Researcher: How can an antibody grip a site that mixes acidic side chains, exposed backbone and small hydrophobic patches? Polar groups need new partners when they lose water, while nonpolar ones need a close fit. Our target is an HMA domain-containing protein from Ktedonobacteraceae.

Target sequence: MQETTKLTLPKIGCQGCMNKVTNAITNLPGVEIVQTDVPAKAVVIRYAPEQVTLAQIEGELEKVKHIIGSAEPYTIQA

Starting antibody Fv: VH: EVQLVESGGGLVQPGGSLRLSCAASGFTFGNSRMNWVRQAPGKGLEWVANISISGGFPYYVDSVRGRFTISRDNAKNSLYLQMNSLRAEDTAVYYCARPQYDKVGDGYFLIAYWGQGTLVTVSS VL: DIQMTQSPSTLSASVGDRVTITCRASQSIDDELAWYQQKPRKAPKLLIYKASSLHSGVPSRFSGSGSGTEFTLTISSLQPDDFATYYCQQDDPLRRTFGGGTKVEIK

Modeller: All structures and binding outcomes here are computed estimates, with nothing measured. Numbering runs sequentially along each chain, not by an antibody scheme. Each round mutates the parent, the best design so far.

Researcher: What happens with heavy-chain S52N/I53V? Ser52 hydrogen-bonds to target Glu58, as does the backbone of Ile53, which rests against target Leu54 and Ile68.

Modeller: The pair scores far below the parent, with no reliable binding arrangement predicted. Either mutation might disturb the fit around target Glu58.

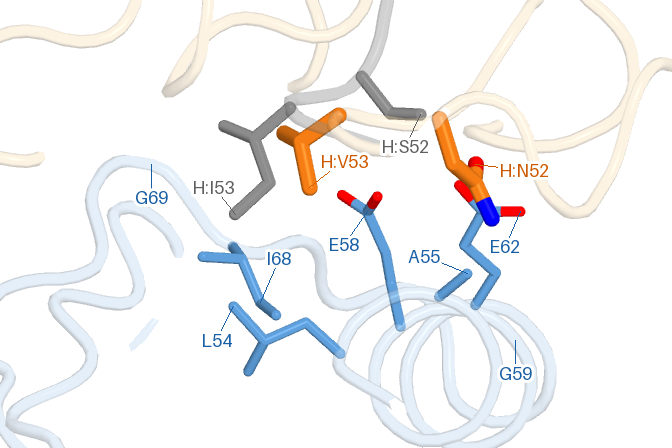
Heavy-chain S52N/I53V near target Leu54, Glu58 and Ile68, with old side chains gray, new ones orange and target residues blue. Throughout, dashed lines are the polar contacts of just the one model drawn; a bond that most other predictions lack is treated as absent in the text.

Researcher: And heavy-chain I53L/S54L/F57Y with light-chain D92E?

Modeller: Next to heavy-chain Ile53, Ser54 touches target Ala55 and hydrogen-bonds to Glu58. Heavy-chain Phe57 covers target Glu58, Gly59 and Glu62, while light-chain Asp92 has no lasting contact. The variant scores far below the parent and cannot be placed confidently. Losing the serine hydroxyl is one possible cause.

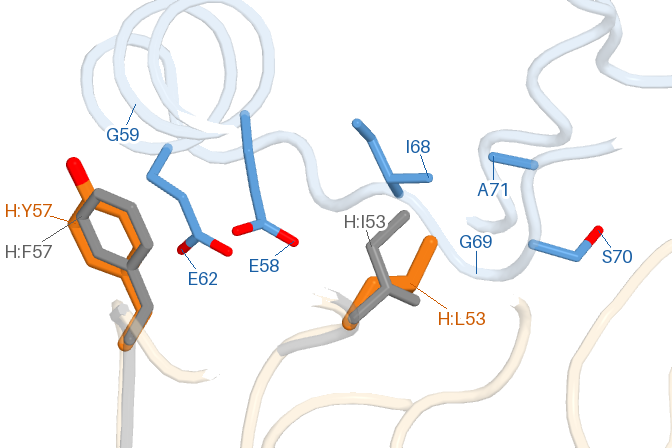
Heavy-chain I53L/F57Y beside target Glu58, Glu62 and Ile68.

Researcher: Suppose heavy-chain S52N, replacing that partner of target Glu58, comes with light-chain E32L, where the glutamate has no steady contact?

Modeller: That scores far below the parent, without a trustworthy pose. Both rounds containing S52N fare alike, suggesting that the longer amide fits poorly, though neither isolates it.

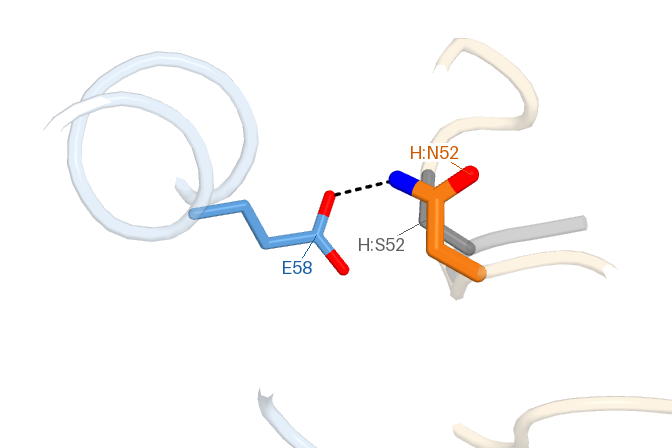
Heavy-chain S52N beside target Glu58.

Researcher: What about heavy-chain N31S with light-chain E32W?

Modeller: Heavy-chain Asn31 lies against target Ala71 and hydrogen-bonds to its backbone; light-chain Glu32 has no regular partner. This pair scores above the parent and replaces it. The serine only grazes target residues 69 to 72, the tryptophan brushes target Pro10, and heavy-chain Phe109 gains contact with target Ile67. The loops may settle better, but neither mutation can take the credit alone.

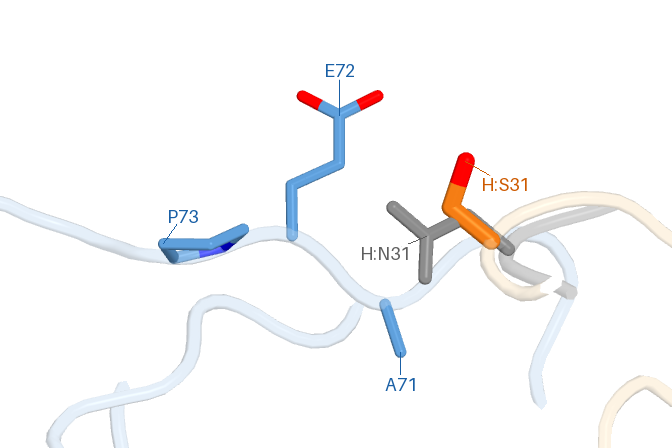
Heavy-chain N31S near target Ala71, Glu72 and Pro73.

Researcher: How does heavy-chain S52T/F57Y/Y59G/Y101F fare?

Modeller: Ser52 and Phe57 meet the target helix, Tyr59 hydrogen-bonds to its Glu62, and Tyr101 lies on target Thr8, Gly69 and Ser70. The combination scores far below the parent, and its placement is uncertain. Glycine cannot supply the tyrosine's hydroxyl, which may contribute.

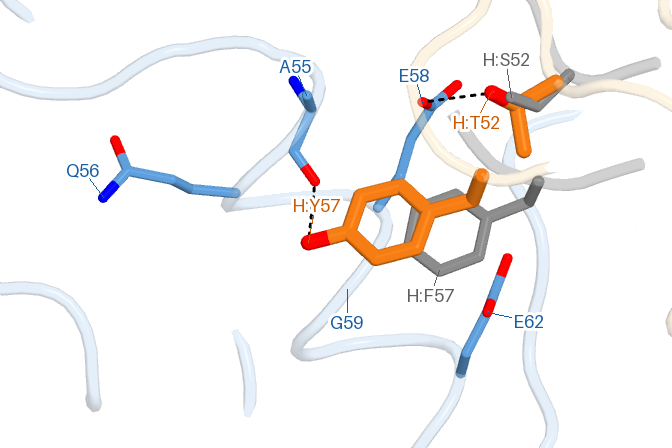
Heavy-chain S52T/F57Y near target Glu58, Gly59 and Glu62.

Researcher: And heavy-chain S54T/F57N/F109E with light-chain H55A?

Modeller: Heavy-chain Ser54 and Phe57 both meet target Glu58, heavy-chain Phe109 covers target Pro10, Ile67 and Gly69, and light-chain His55 has no steady contact. This round scores below the parent. Heavy-chain Thr54 and Asn57 hydrogen-bond to target Glu58, but the new glutamate hardly reaches target Ile67. The pose shifts, and heavy-chain Arg33 trades its bond to the target's Ile68 backbone for a salt bridge with Glu62. New polar contacts apparently fail to repay lost aromatic packing.

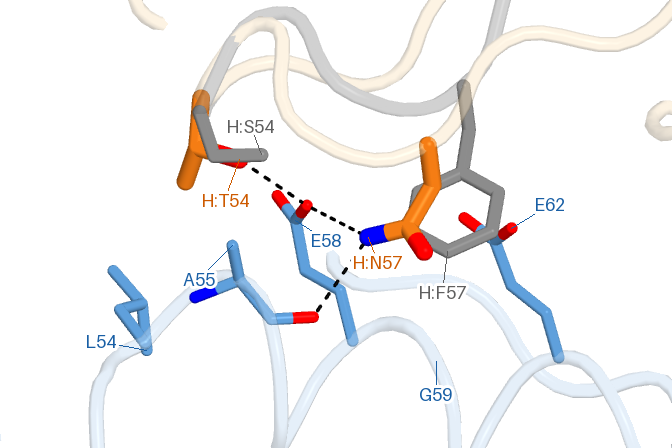
Heavy-chain S54T/F57N near target Ala55, Glu58 and Glu62.

Researcher: What does heavy-chain G56A do? The glycine only skims target Glu58.

Modeller: It scores far above the parent and is carried forward. Alanine merely brushes target Ala55 and Glu58, so contacts do not explain the gain. Its methyl group may restrict the loop's flexibility, holding neighbouring hydrogen-bond donors in place.

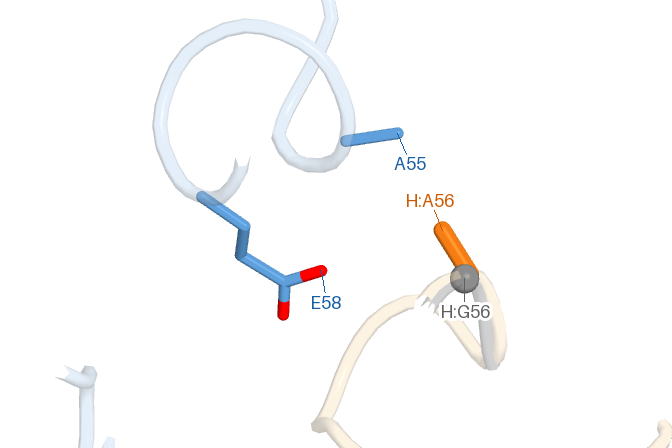
Heavy-chain G56A beside target Ala55 and Glu58.

Researcher: Take heavy-chain S54W/F57K. The serine touches target Leu54 and Ala55 and bonds to Glu58, and the phenylalanine lies along the same helix.

Modeller: The result scores far below the parent, with no dependable pose. Tryptophan probably crowds the serine's space, and lysine, despite its complementary charge, offers no flat ring.

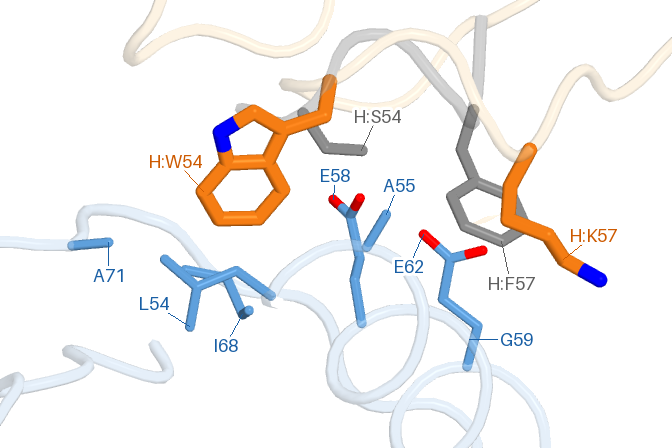
Heavy-chain S54W/F57K near target Ala55, Glu58 and Glu62.

Researcher: What comes of heavy-chain I53L/P99A/Y101F/F109L?

Modeller: Ile53 contacts target Leu54, Ile68, Ser70 and Ala71. Heavy-chain Pro99 has no steady partner, Tyr101 now just grazes target Ser70, and Phe109 meets target Pro10 and Gly69. Scoring above the parent, this set becomes the new one. Both leucines keep their predecessors' contacts and the alanine remains unengaged, while heavy-chain Phe101 settles onto target Thr8, Pro10, Gly69 and Ser70. That closer packing could explain the gain, but no mutation is isolated.

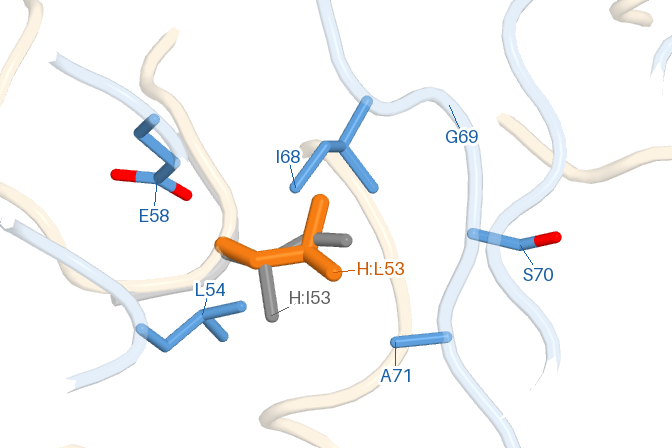
Heavy-chain I53L among target Leu54, Glu58, Ile68 and Ala71.

Researcher: And light-chain D92N, where the aspartate lightly touches target Lys11?

Modeller: It scores about level with the parent, which stays. That touch disappears, as does a backbone hydrogen bond the parent makes between heavy-chain Ser31 and target Ala71. The charge seems to contribute little.

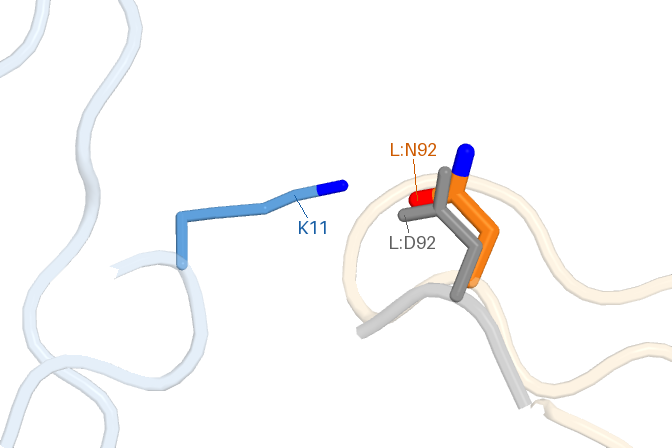
Light-chain D92N near target Lys11.

Researcher: Heavy-chain D106Y replaces an aspartate that skims target Pro39 and Lys41. Does it matter?

Modeller: The score is essentially unchanged, so the parent remains. The tyrosine grazes target Lys41, which heavy-chain Phe101 now also contacts. This position looks peripheral.

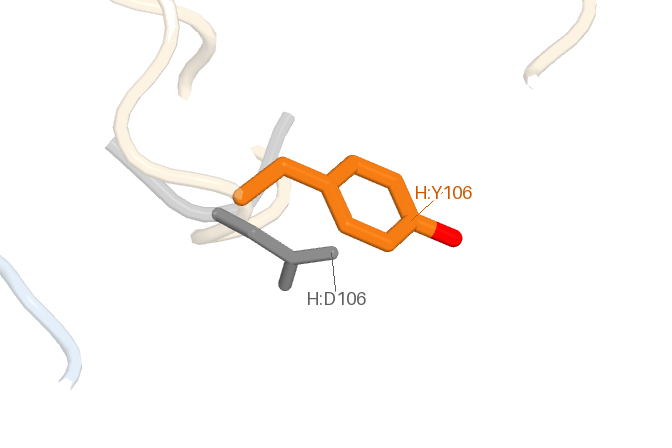
Heavy-chain D106Y, with no target residue near enough to draw.

Researcher: What about heavy-chain F101M/L109T, where both old residues cover target Pro10 and Gly69?

Modeller: It scores on a par with the parent and is not kept. Methionine reproduces the ring's contacts, while threonine retains only target Pro10. This patch seems to accept coverage without aromaticity.

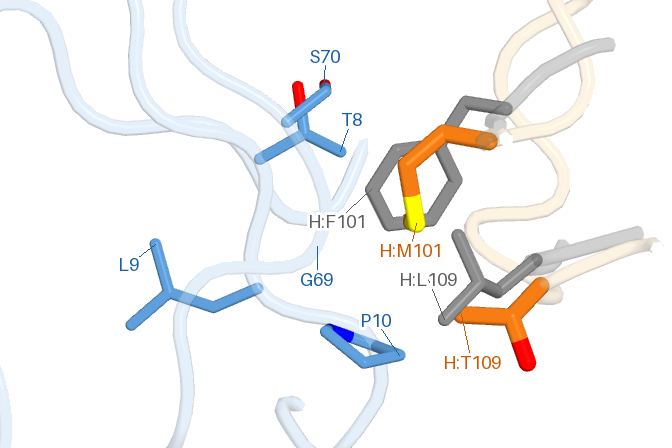
Heavy-chain F101M/L109T near target Thr8, Pro10 and Gly69.

Researcher: Consider heavy-chain S31D/L53P/D106G with light-chain W32D.

Modeller: Heavy-chain Ser31 bonds to the target's Ala71 backbone, and heavy-chain Leu53 sits against target Leu54 and Ile68 while its backbone bonds to Glu58. The other two touch only lightly. The variant scores far below the parent. Proline, lacking a backbone NH, loses that bond and retains only target Ile68. Heavy-chain Asp31 approaches the like charge of target Glu72, and light-chain Asp32 has no steady contact. Both the lost bond and repulsion plausibly hurt.

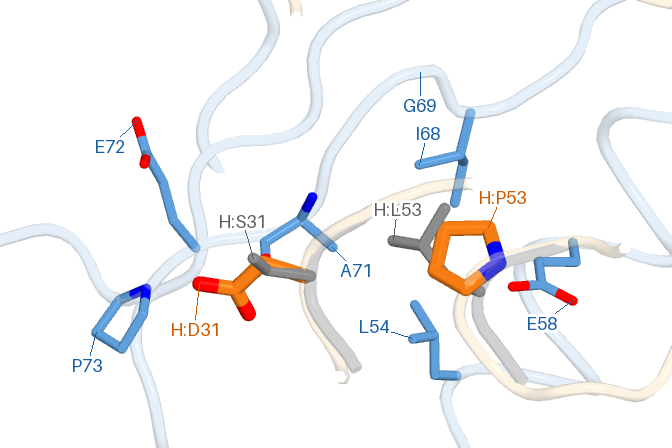
Heavy-chain S31D/L53P near target Glu58, Ile68 and Glu72.

Researcher: And heavy-chain F57N with light-chain L94F? The old ring spans target Glu58, Gly59 and Glu62, and the leucine touches target Ile67.

Modeller: Together they score far below the parent. Asparagine hydrogen-bonds to target Glu58 but leaves Gly59, and light-chain Phe94 reaches target Lys65, His66 and Ile67. Meanwhile, heavy-chain Ser31 and Arg33 lose their bonds to target backbone. Removing one ring or adding the other may unseat the antibody.

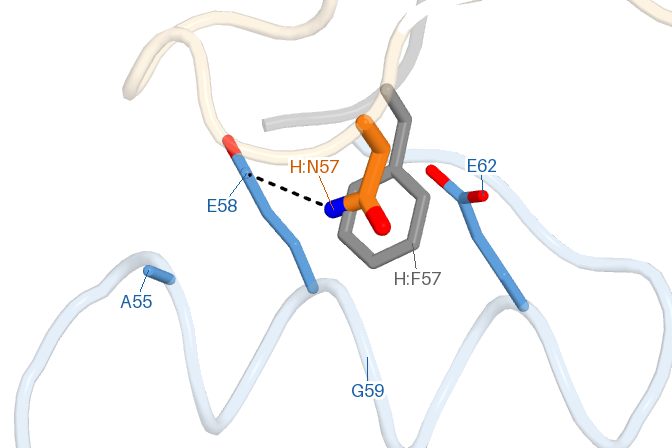
Heavy-chain F57N beside target Glu58, Gly59 and Glu62.

Researcher: How about heavy-chain L53Y alone, at the leucine contacting target Leu54, Ile68, Ser70 and Ala71?

Modeller: Tyrosine scores far below the parent, and no convincing pose emerges. A space that accepts isoleucine or leucine is probably too tight for the ring.

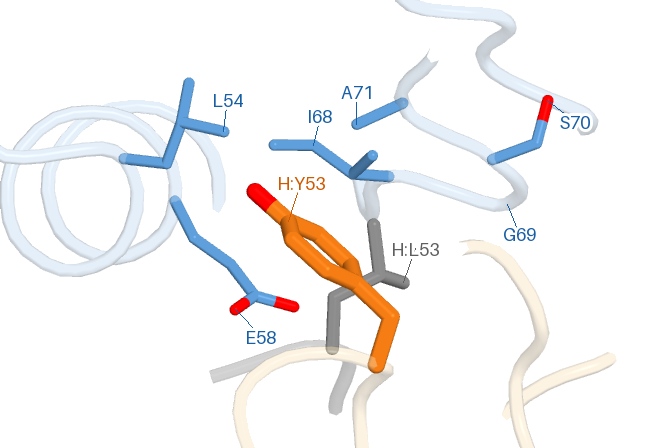
Heavy-chain L53Y among target Leu54, Ile68 and Ala71.

Researcher: What happens with heavy-chain S32Y/S52D? Ser32 brushes target Gly69, and Ser52 bonds to target Glu58.

Modeller: This pair scores far below the parent. Tyrosine bonds to target Glu72, and heavy-chain Arg33 forms a salt bridge with target Glu58. However, that glutamate loses its hydrogen bonds from heavy-chain positions 52 and 53. Pressing a carboxylate against it in place of a donor likely outweighs the gains.

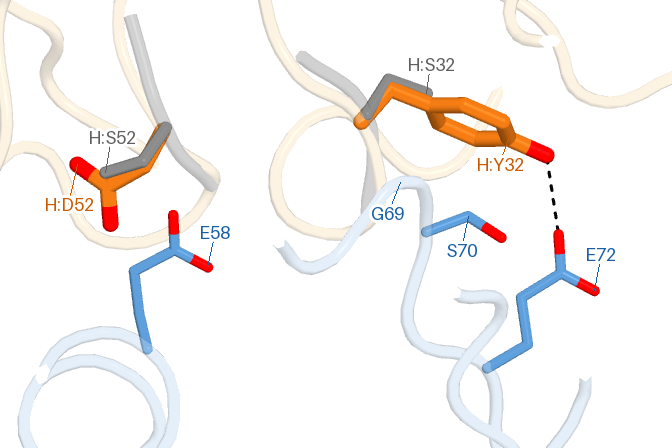
Heavy-chain S32Y/S52D near target Glu58, Gly69 and Glu72.

Researcher: And heavy-chain R33K/L53V/F57E/G107N?

Modeller: Arg33 lies on target Ile67 and Gly69 and bonds to the Ile68 backbone. Heavy-chain Leu53 and Phe57 engage the helix, while Gly107 skims target Ala40 and Lys41. The set scores far below the parent, leaving no credible pose. Shorter side chains at 33 and 53, or an acid facing the acidic helix, could be responsible.

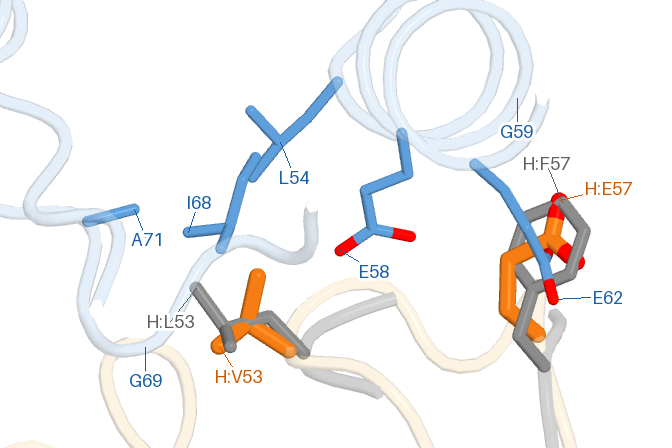
Heavy-chain L53V/F57E near target Leu54, Glu58 and Glu62.

Researcher: Which design is best overall?

Modeller: It carries heavy-chain N31S/I53L/G56A/P99A/Y101F/F109L and light-chain E32W. It scores far above the start, with a confidently predicted interface.

Final sequence: VH: EVQLVESGGGLVQPGGSLRLSCAASGFTFGSSRMNWVRQAPGKGLEWVANISLSGAFPYYVDSVRGRFTISRDNAKNSLYLQMNSLRAEDTAVYYCARAQFDKVGDGYLLIAYWGQGTLVTVSS VL: DIQMTQSPSTLSASVGDRVTITCRASQSIDDWLAWYQQKPRKAPKLLIYKASSLHSGVPSRFSGSGSGTEFTLTISSLQPDDFATYYCQQDDPLRRTFGGGTKVEIK

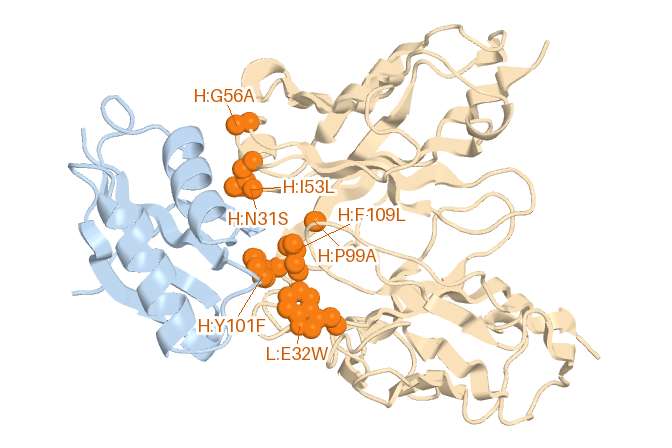
The whole final complex, with the target pale blue, the binder pale orange and side chains that differ from the start as orange spheres.

Researcher: So what does this target want from a binder?

Modeller: The predictions favor small, neutral donors around target Glu58: heavy-chain Ser52 and Ser54, helped by the backbone at 53 and 54. In that loop they also favor leucine or isoleucine at 53, phenylalanine at 57 against the helix, and Tyr59 bonding to target Glu62. Heavy-chain Ala56 is the only gain traced to a single mutation.

Beside the helix, heavy-chain Ser31 and Arg33 pair with exposed target backbone. Heavy-chain Phe101 and Leu109, with light-chain Pro93 and Leu94, cover the patch around target Pro10, Ile67 and Gly69, where the heavy-chain pair tolerates some variation.

The predictions disfavor tyrosine at heavy-chain 53. Less certainly, because the mutations come in groups, they argue against proline or valine there, bulk at 54, replacing Ser52 or Phe57, and placing acids beside target glutamates. Added hydrogen bonds or salt bridges are not expected to strengthen binding when they come at the cost of this close fit.